# Nanobody substitutions against a DUF2188 domain

A tyrosine on one strand of the target is the landmark of this site, flanked by a helix and a loop. The target is a DUF2188 domain-containing protein from Actinomycetes, and the binder is a nanobody. Every structure and outcome here is computed, not measured.

Target sequence: MTLPEQPSPYRPAAPADNPWHWRLEDASGAEVTLSGPDAEQYADVAFPSQGDAESWIGETWSALADLGVTHVTLFDVDREVYGPMSLSA

Starting nanobody: QVQLVESGGGLVQPGGSLRLSCAASGFTFSDYPMTWVRQAPGKGPEWIAVIFPSGYILRTDSTKGRFTISRDNAKNTLYLQMTSLKPEDTALYYCAKGWGKPGGFDYRGPGTQVTVSS

Computed backbone of the complex, before any changes:
Amino acid sequence: MTLPEQPSPYRPAAPADNPWHWRLEDASGAEVTLSGPDAEQYADVAFPSQGDAESWIGETWSALADLGVTHVTLFDVDREVYGPMSLSA
Amino acid sequence: QVQLVESGGGLVQPGGSLRLSCAASGFTFSDYPMTWVRQAPGKGPEWIAVIFPSGYILRTDSTKGRFTISRDNAKNTLYLQMTSLKPEDTALYYCAKGWGKPGGFDYRGPGTQVTVSS
């Protein structure tokens, strides 16, 4: 017997728990989609705070640049906070 | 209208120290990363450091340990404390709101000259 899956009353969506994320961009300003085994650790990352997002980009910007990301823009859910910030300038 | 005005530059001997200031107005200073950039004669702009709204700091390796970026959000002022100055630090130093590649400096100050010479 498997228990039926039921929604939790406290199952917040990813933006509610981790509203901060970086939009990864190429030189044209288009969003870059990272794929493949070398890149998936950087895809779809989201953070609970602005400081966590900013610390993460400081640790990872070189790896992102190697994968073809040239610019990043910080978002709080769907609101642009600041950017684009060039990784290769 | 965004305004950034740098001060504190001048002539200093090798090994000396200077503190640069950047007075900001026309935007919510505390909401944005702020950047110091320098441009030596005959060279392209070189970013030095950025300080983020959270207080996180990212710095270029070439001046790490000698230059310290800081901000005072109550005074809308960005600082660069420079120590152990070398002749190769001679440059125009300017601050920028946010930052970007050289063509994206629409929000930068006119700069303050730092000259390191004996």

Numbering is sequential along each chain, and residues are the binder's unless marked as the target's. Initially, Tyr32 and Pro33 in the CDR1 loop join Pro53 in CDR2 around target Tyr82. CDR2 also covers the target helix near Glu54, while Trp99 in CDR3 meets target Met85 and Ser86.

## Glycine at 33

What does glycine in place of Pro33 do in CDR1? Predicted binding is much weaker. Proline rests against target Tyr82, whereas the glycine candidate has no reliable pose. Losing the ring probably costs both packing and loop rigidity.

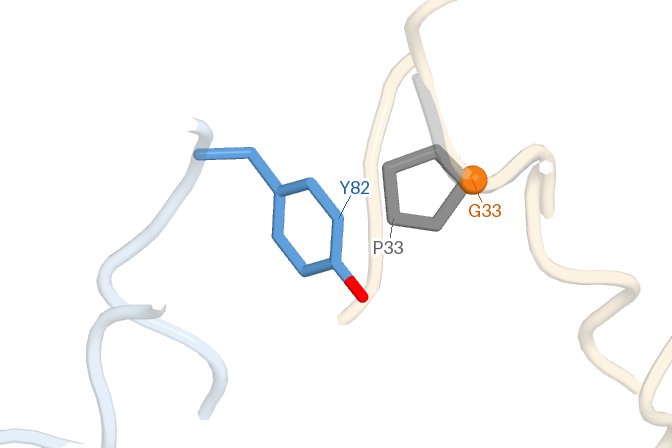
Glycine (orange) in place of Pro33 (gray), overlaid on the earlier pose, with target Tyr82 (blue). These views use one predicted model apiece and draw its polar contacts as dashes; the text goes by what most predictions agree on, which may be fewer bonds.

## Serine at 100

How does serine in place of Gly100 fare in CDR3? It is predicted to be beneficial and is kept. Glycine grazes target Ser86 and Ala89, and serine only brushes target Pro84 and Ser86. These contacts explain little, though serine may restrain the loop.

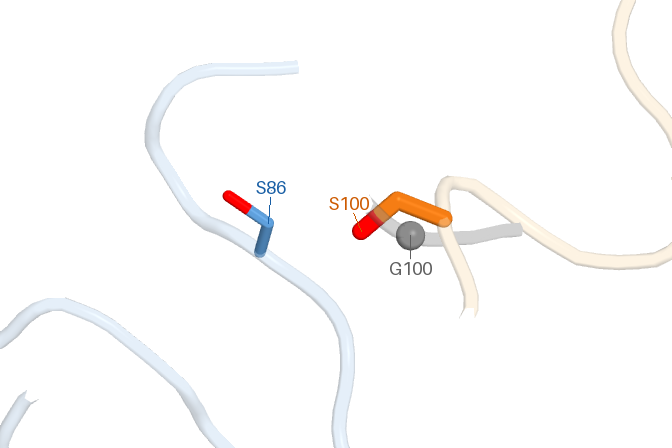
Serine in place of Gly100, with target Ser86.

## Valine at 52, phenylalanine at 58

What follows from valine in place of Phe52 and phenylalanine in place of Leu58? The modelled interface deteriorates sharply against the best design so far. The original CDR2 residues touch target Glu54 and Gly58, respectively, and the candidate cannot be placed confidently. Redistributing bulk may spoil the fit to the helix, but either substitution could be responsible.

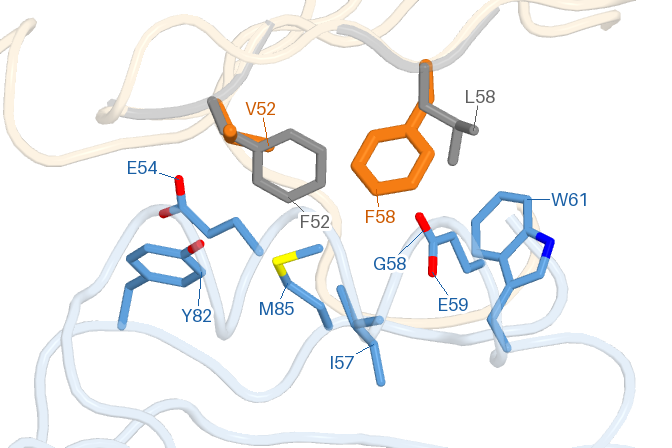
Valine in place of Phe52 and phenylalanine in place of Leu58, overlaid on the earlier pose, with target Glu54, Gly58 and Met85.

## Arginine at 56

Does arginine in place of Tyr56 suit the target's acidic helix? Predicted affinity is far lower. Tyrosine lies across target Glu54, Ser55 and Gly58, while arginine yields no dependable pose. Complementary charge apparently cannot replace the ring's packing.

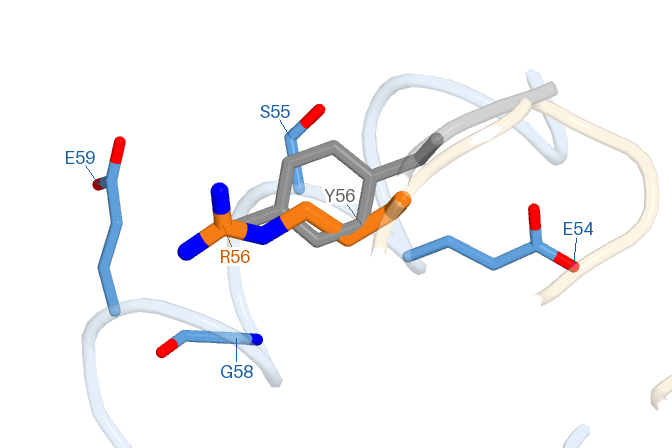
Arginine in place of Tyr56, with target Glu54, Ser55, Gly58 and Glu59.

## Valine at 33

What about valine in place of Pro33? The predicted effect is strongly negative. Valine retains target Tyr82 and adds target Met85, and Lys101 reaches target Ser88 and Ala89, but Tyr56 loses target Glu54. Proline's backbone constraint may matter more than the added contacts.

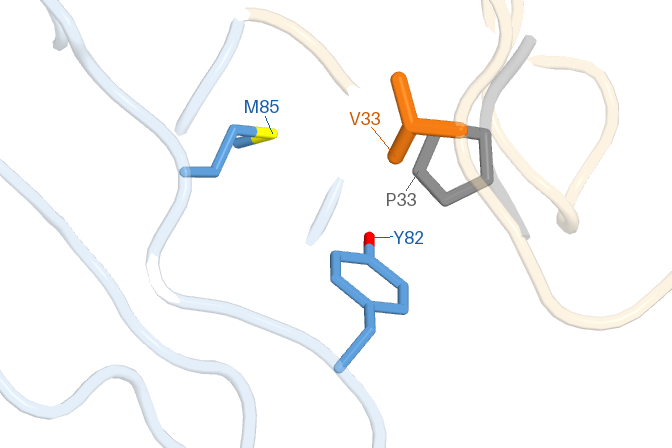
Valine in place of Pro33, with target Tyr82 and Met85.

## Arginine at 53, lysine at 100

How do arginine in place of Pro53 and lysine in place of Ser100 perform together? Predicted binding is far weaker. Pro53 leans on target Tyr82 and Ser100 skims the target loop, but no convincing pose emerges with their replacements. Long, charged side chains may fit poorly, though their effects cannot be separated.

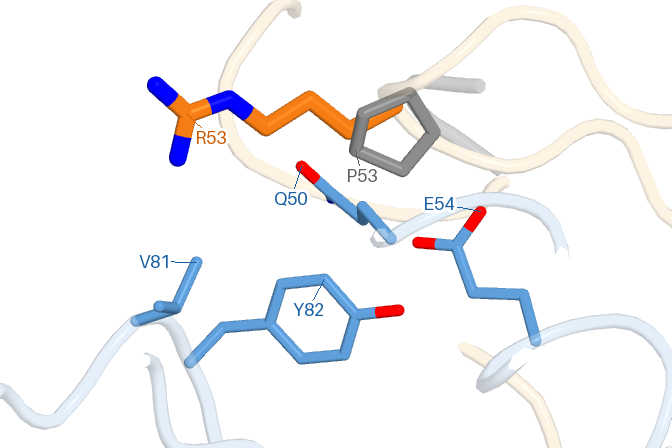
Arginine in place of Pro53, with target Gln50, Glu54, Val81 and Tyr82.

## Tyrosine at 100

What does tyrosine in place of Ser100 bring? It is predicted to be neutral, so serine stays. Where serine lightly touches target Pro84 and Ser86, tyrosine packs against target Trp61 and hydrogen-bonds to it. Why this gives no advantage is unclear from the contacts.

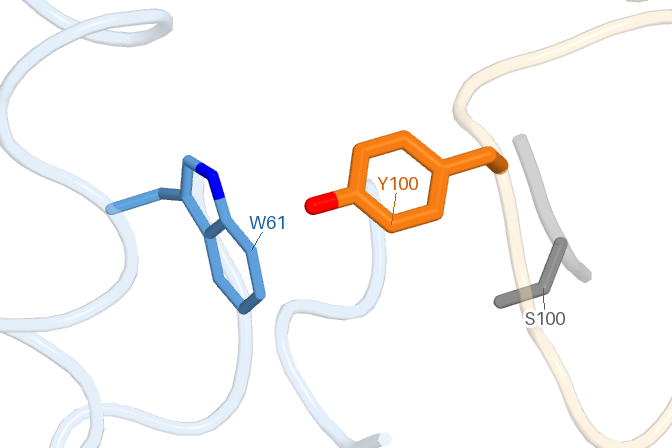
Tyrosine in place of Ser100, with target Trp61 and the earlier binder overlaid on the new pose.

## Histidine at 56

How does CDR2 respond to histidine in place of Tyr56? The modelled interface deteriorates greatly. Tyrosine's fit along the target helix gives way to an uncertain pose. In this background, the smaller, more polar ring may supply too little packing.

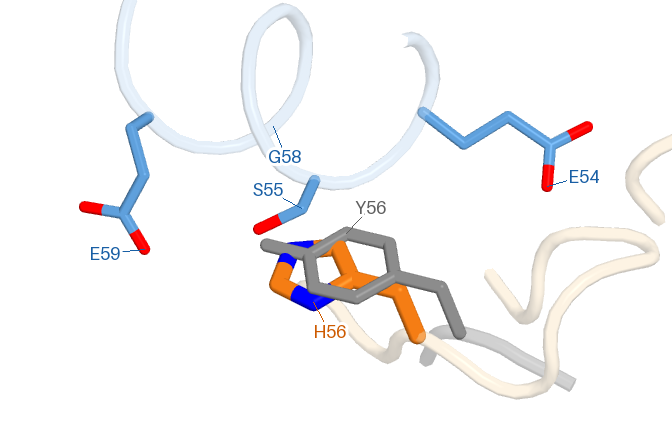
Histidine in place of Tyr56, with target Glu54, Ser55, Gly58 and Glu59.

## Threonine at 99

What happens with threonine in place of Trp99? Predicted affinity is much lower. Tryptophan covers target Met85, Ser86 and Leu87, whereas threonine holds no consistent contact. The pose shifts and Pro33 picks up target Met85, apparently poor compensation for a broad hydrophobic ring.

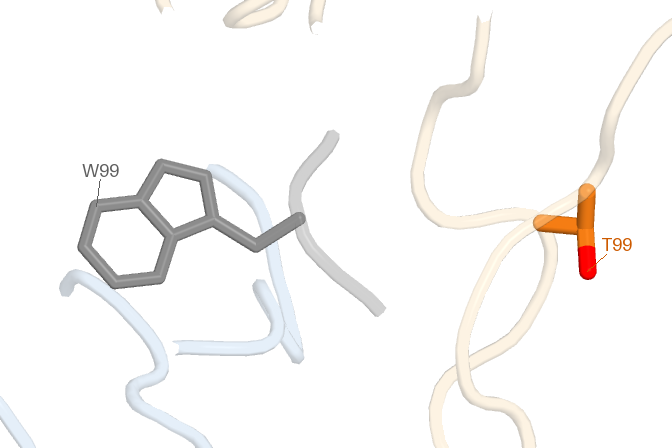
Threonine in place of Trp99, with the earlier binder overlaid on the new pose and no target residue drawn.

## Tryptophan at 56

Is tryptophan in place of Tyr56 a better match for the helix? It is predicted to be highly deleterious. Tyrosine spans target Glu54, Ser55 and Gly58, but this candidate finds no trustworthy pose. Aromatic character alone seems insufficient.

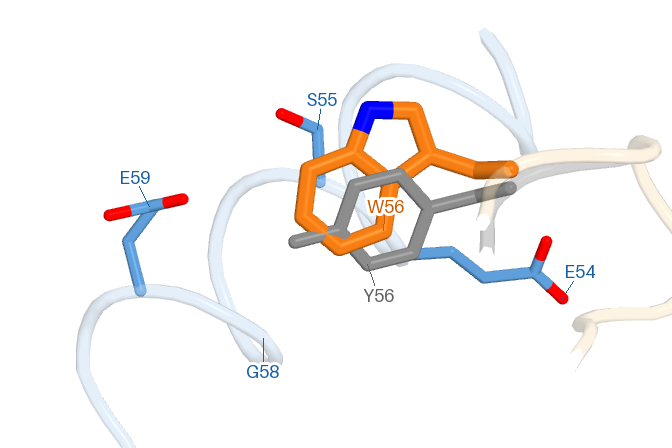
Tryptophan in place of Tyr56, with target Glu54, Ser55, Gly58 and Glu59.

## Phenylalanine at 99

How does phenylalanine in place of Trp99 compare? Predicted binding is weaker. Phenylalanine keeps target Met85 but loses target Ser86 and Leu87. The setback is smaller than with threonine, suggesting that a single ring does part of tryptophan's job.

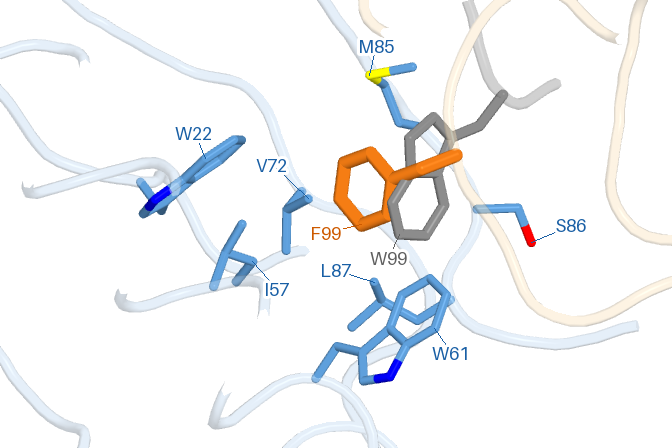
Phenylalanine in place of Trp99, with target Trp61, Met85, Ser86 and Leu87.

## Leucine at 52, glycine at 100

What comes of leucine in place of Phe52 and glycine in place of Ser100? The predicted effect is large and negative. Phe52 sits against target Glu54 and Ser100 grazes the target loop, while the candidate's placement is unresolved. Glycine undoes an earlier gain, and losing the flat ring at 52 may add to the cost.

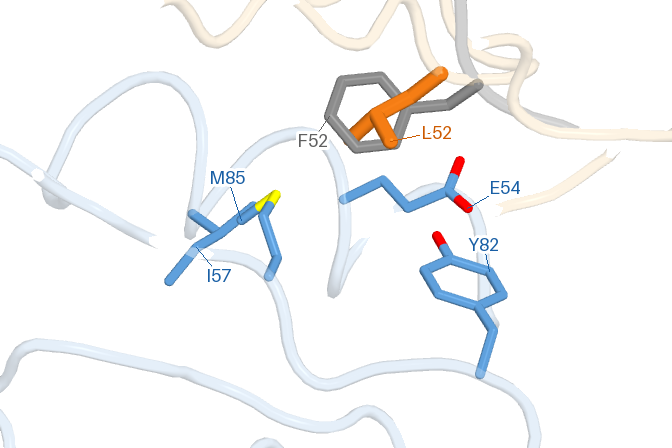
Leucine in place of Phe52, with target Glu54, Ile57, Tyr82 and Met85.

## Aspartate at 102

What does aspartate in place of Pro102 do in CDR3? The modelled interface improves, making this the best design so far. Proline contacts target His71 and Pro84, whereas aspartate forms a backbone-to-backbone hydrogen bond with target Ser88. Lys101 gains a similar bond to target Ser86 and packs against target Trp61 and Leu87. Proline restricts the backbone and lacks an amide hydrogen, so its removal may matter more than the new charge.

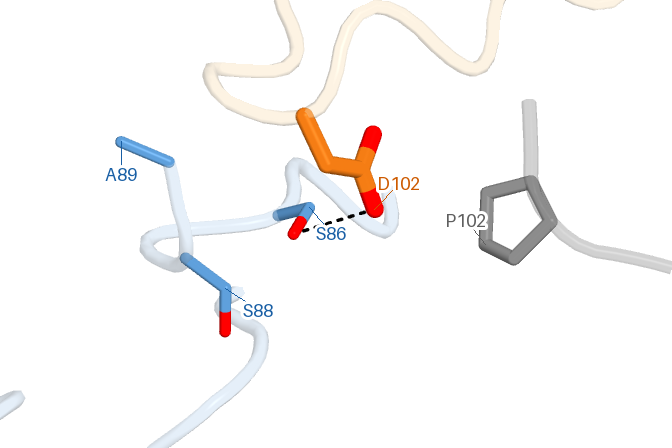
Aspartate in place of Pro102, with target Ser86, Ser88 and Ala89 and the earlier binder overlaid on the new pose.

## Arginine at 52, isoleucine at 99

How do arginine in place of Phe52 and isoleucine in place of Trp99 fare? Predicted affinity is far lower. Both rings touch target Met85, and Phe52 also meets target Glu54. Without them no credible pose appears, plausibly because the methionine loses its aromatic cover, though neither substitution is isolated.

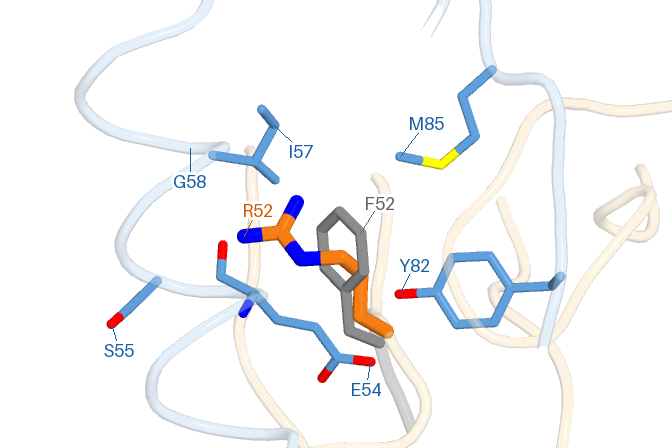
Arginine in place of Phe52, overlaid on the earlier pose, with target Glu54, Ile57, Tyr82 and Met85.

## Histidine at 56, alanine at 101

What results from histidine in place of Tyr56 with alanine in place of Lys101? Predicted binding is stronger, and both are carried forward. Histidine keeps target Glu54 and Ser55 but loses Gly58. Alanine preserves lysine's contacts with target Trp61, Leu87 and Ala89 and its backbone bond to target Ser86, while Trp99 regains target Leu87.

Lysine's length and charge therefore look dispensable. Histidine alone fares badly in the earlier background, so Ala101, Asp102 or both may make it acceptable. Neither new substitution can take sole credit.

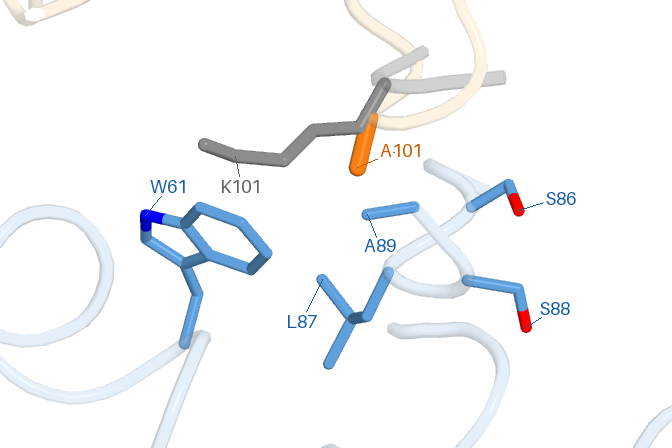
Alanine in place of Lys101, with target Trp61, Ser86, Leu87 and Ala89.

## Phenylalanine at 99, revisited

How does phenylalanine in place of Trp99 behave in this altered CDR3? It is predicted to be severely deleterious. Tryptophan now contacts target Trp61, Met85 and Leu87, and phenylalanine leaves the pose in doubt. The smaller ring probably cannot span this hydrophobic patch.

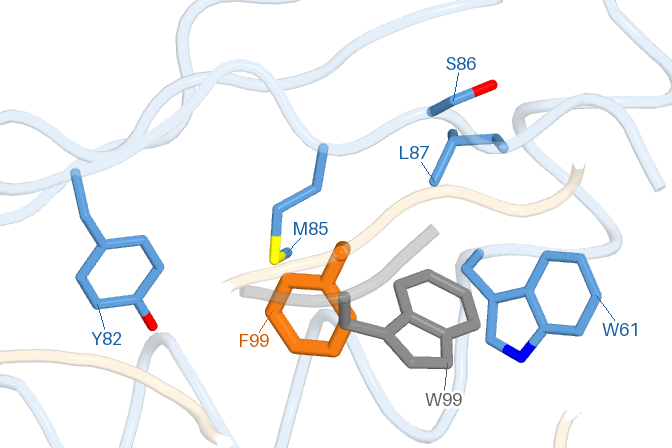
Phenylalanine in place of Trp99, overlaid on the earlier pose, with target Trp61, Met85 and Leu87.

## Aspartate at 33, tyrosine at 56

What about aspartate in place of Pro33 with tyrosine in place of His56? The modelled interface deteriorates markedly. Pro33 meets target Tyr82 and His56 meets target Glu54 and Ser55, but the candidate has no reliable placement. Since earlier designs accommodate Tyr56, aspartate is the likelier cause, although it is not tested alone.

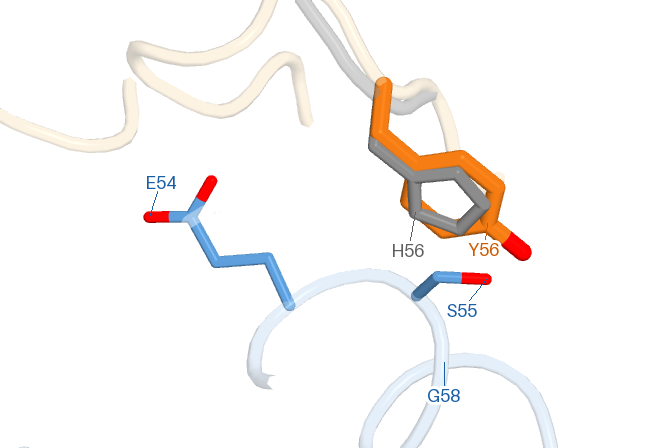
Tyrosine in place of His56, overlaid on the earlier pose, with target Glu54, Ser55 and Gly58.

## Valine at 32

What is the effect of valine in place of Tyr32 in CDR1? Predicted binding is much weaker. Tyr32 lies against target Tyr82, while valine gives no well-defined pose. A short, branched side chain probably cannot reproduce that aromatic contact.

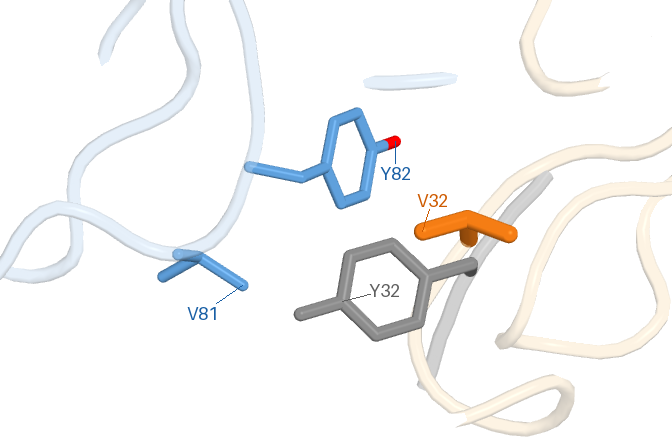
Valine in place of Tyr32, with target Val81 and Tyr82.

## What this target wants

The best design overall carries His56, Ser100, Ala101 and Asp102. Its predicted binding is far stronger than the starting nanobody's, and its interface is modelled with confidence.

Final sequence: QVQLVESGGGLVQPGGSLRLSCAASGFTFSDYPMTWVRQAPGKGPEWIAVIFPSGHILRTDSTKGRFTISRDNAKNTLYLQMTSLKPEDTALYYCAKGWSADGGFDYRGPGTQVTVSS

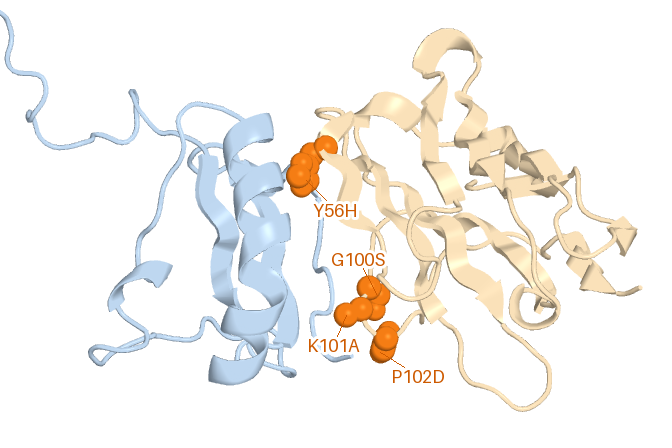
The final complex, with the target pale blue, the binder pale orange and side chains that differ from the start as orange spheres.

The predictions favor an aromatic ring and rigid prolines around target Tyr82, supplied by Tyr32, Pro33 and Pro53. They favor a large hydrophobic ring at 99, where tryptophan spans target Trp61, Met85 and Leu87. Phe52, against target Glu54, Ile57 and Met85, also appears worth keeping, though it is only replaced in paired substitutions.

Along the helix, Ser54 hydrogen-bonds to target Glu54 and Leu58 covers target Gly58. Position 56 takes tyrosine, or histidine alongside the final CDR3. That loop does best in the models with serine at 100 (tyrosine is comparable where tested), followed by compact Ala101 and non-proline Asp102, whose backbones pair with target Ser86 and Ser88.

The predictions argue against shrinking Tyr32 or Trp99, replacing Pro33, or putting arginine or tryptophan at 56. They also caution against treating added contacts alone as a sign of a better design.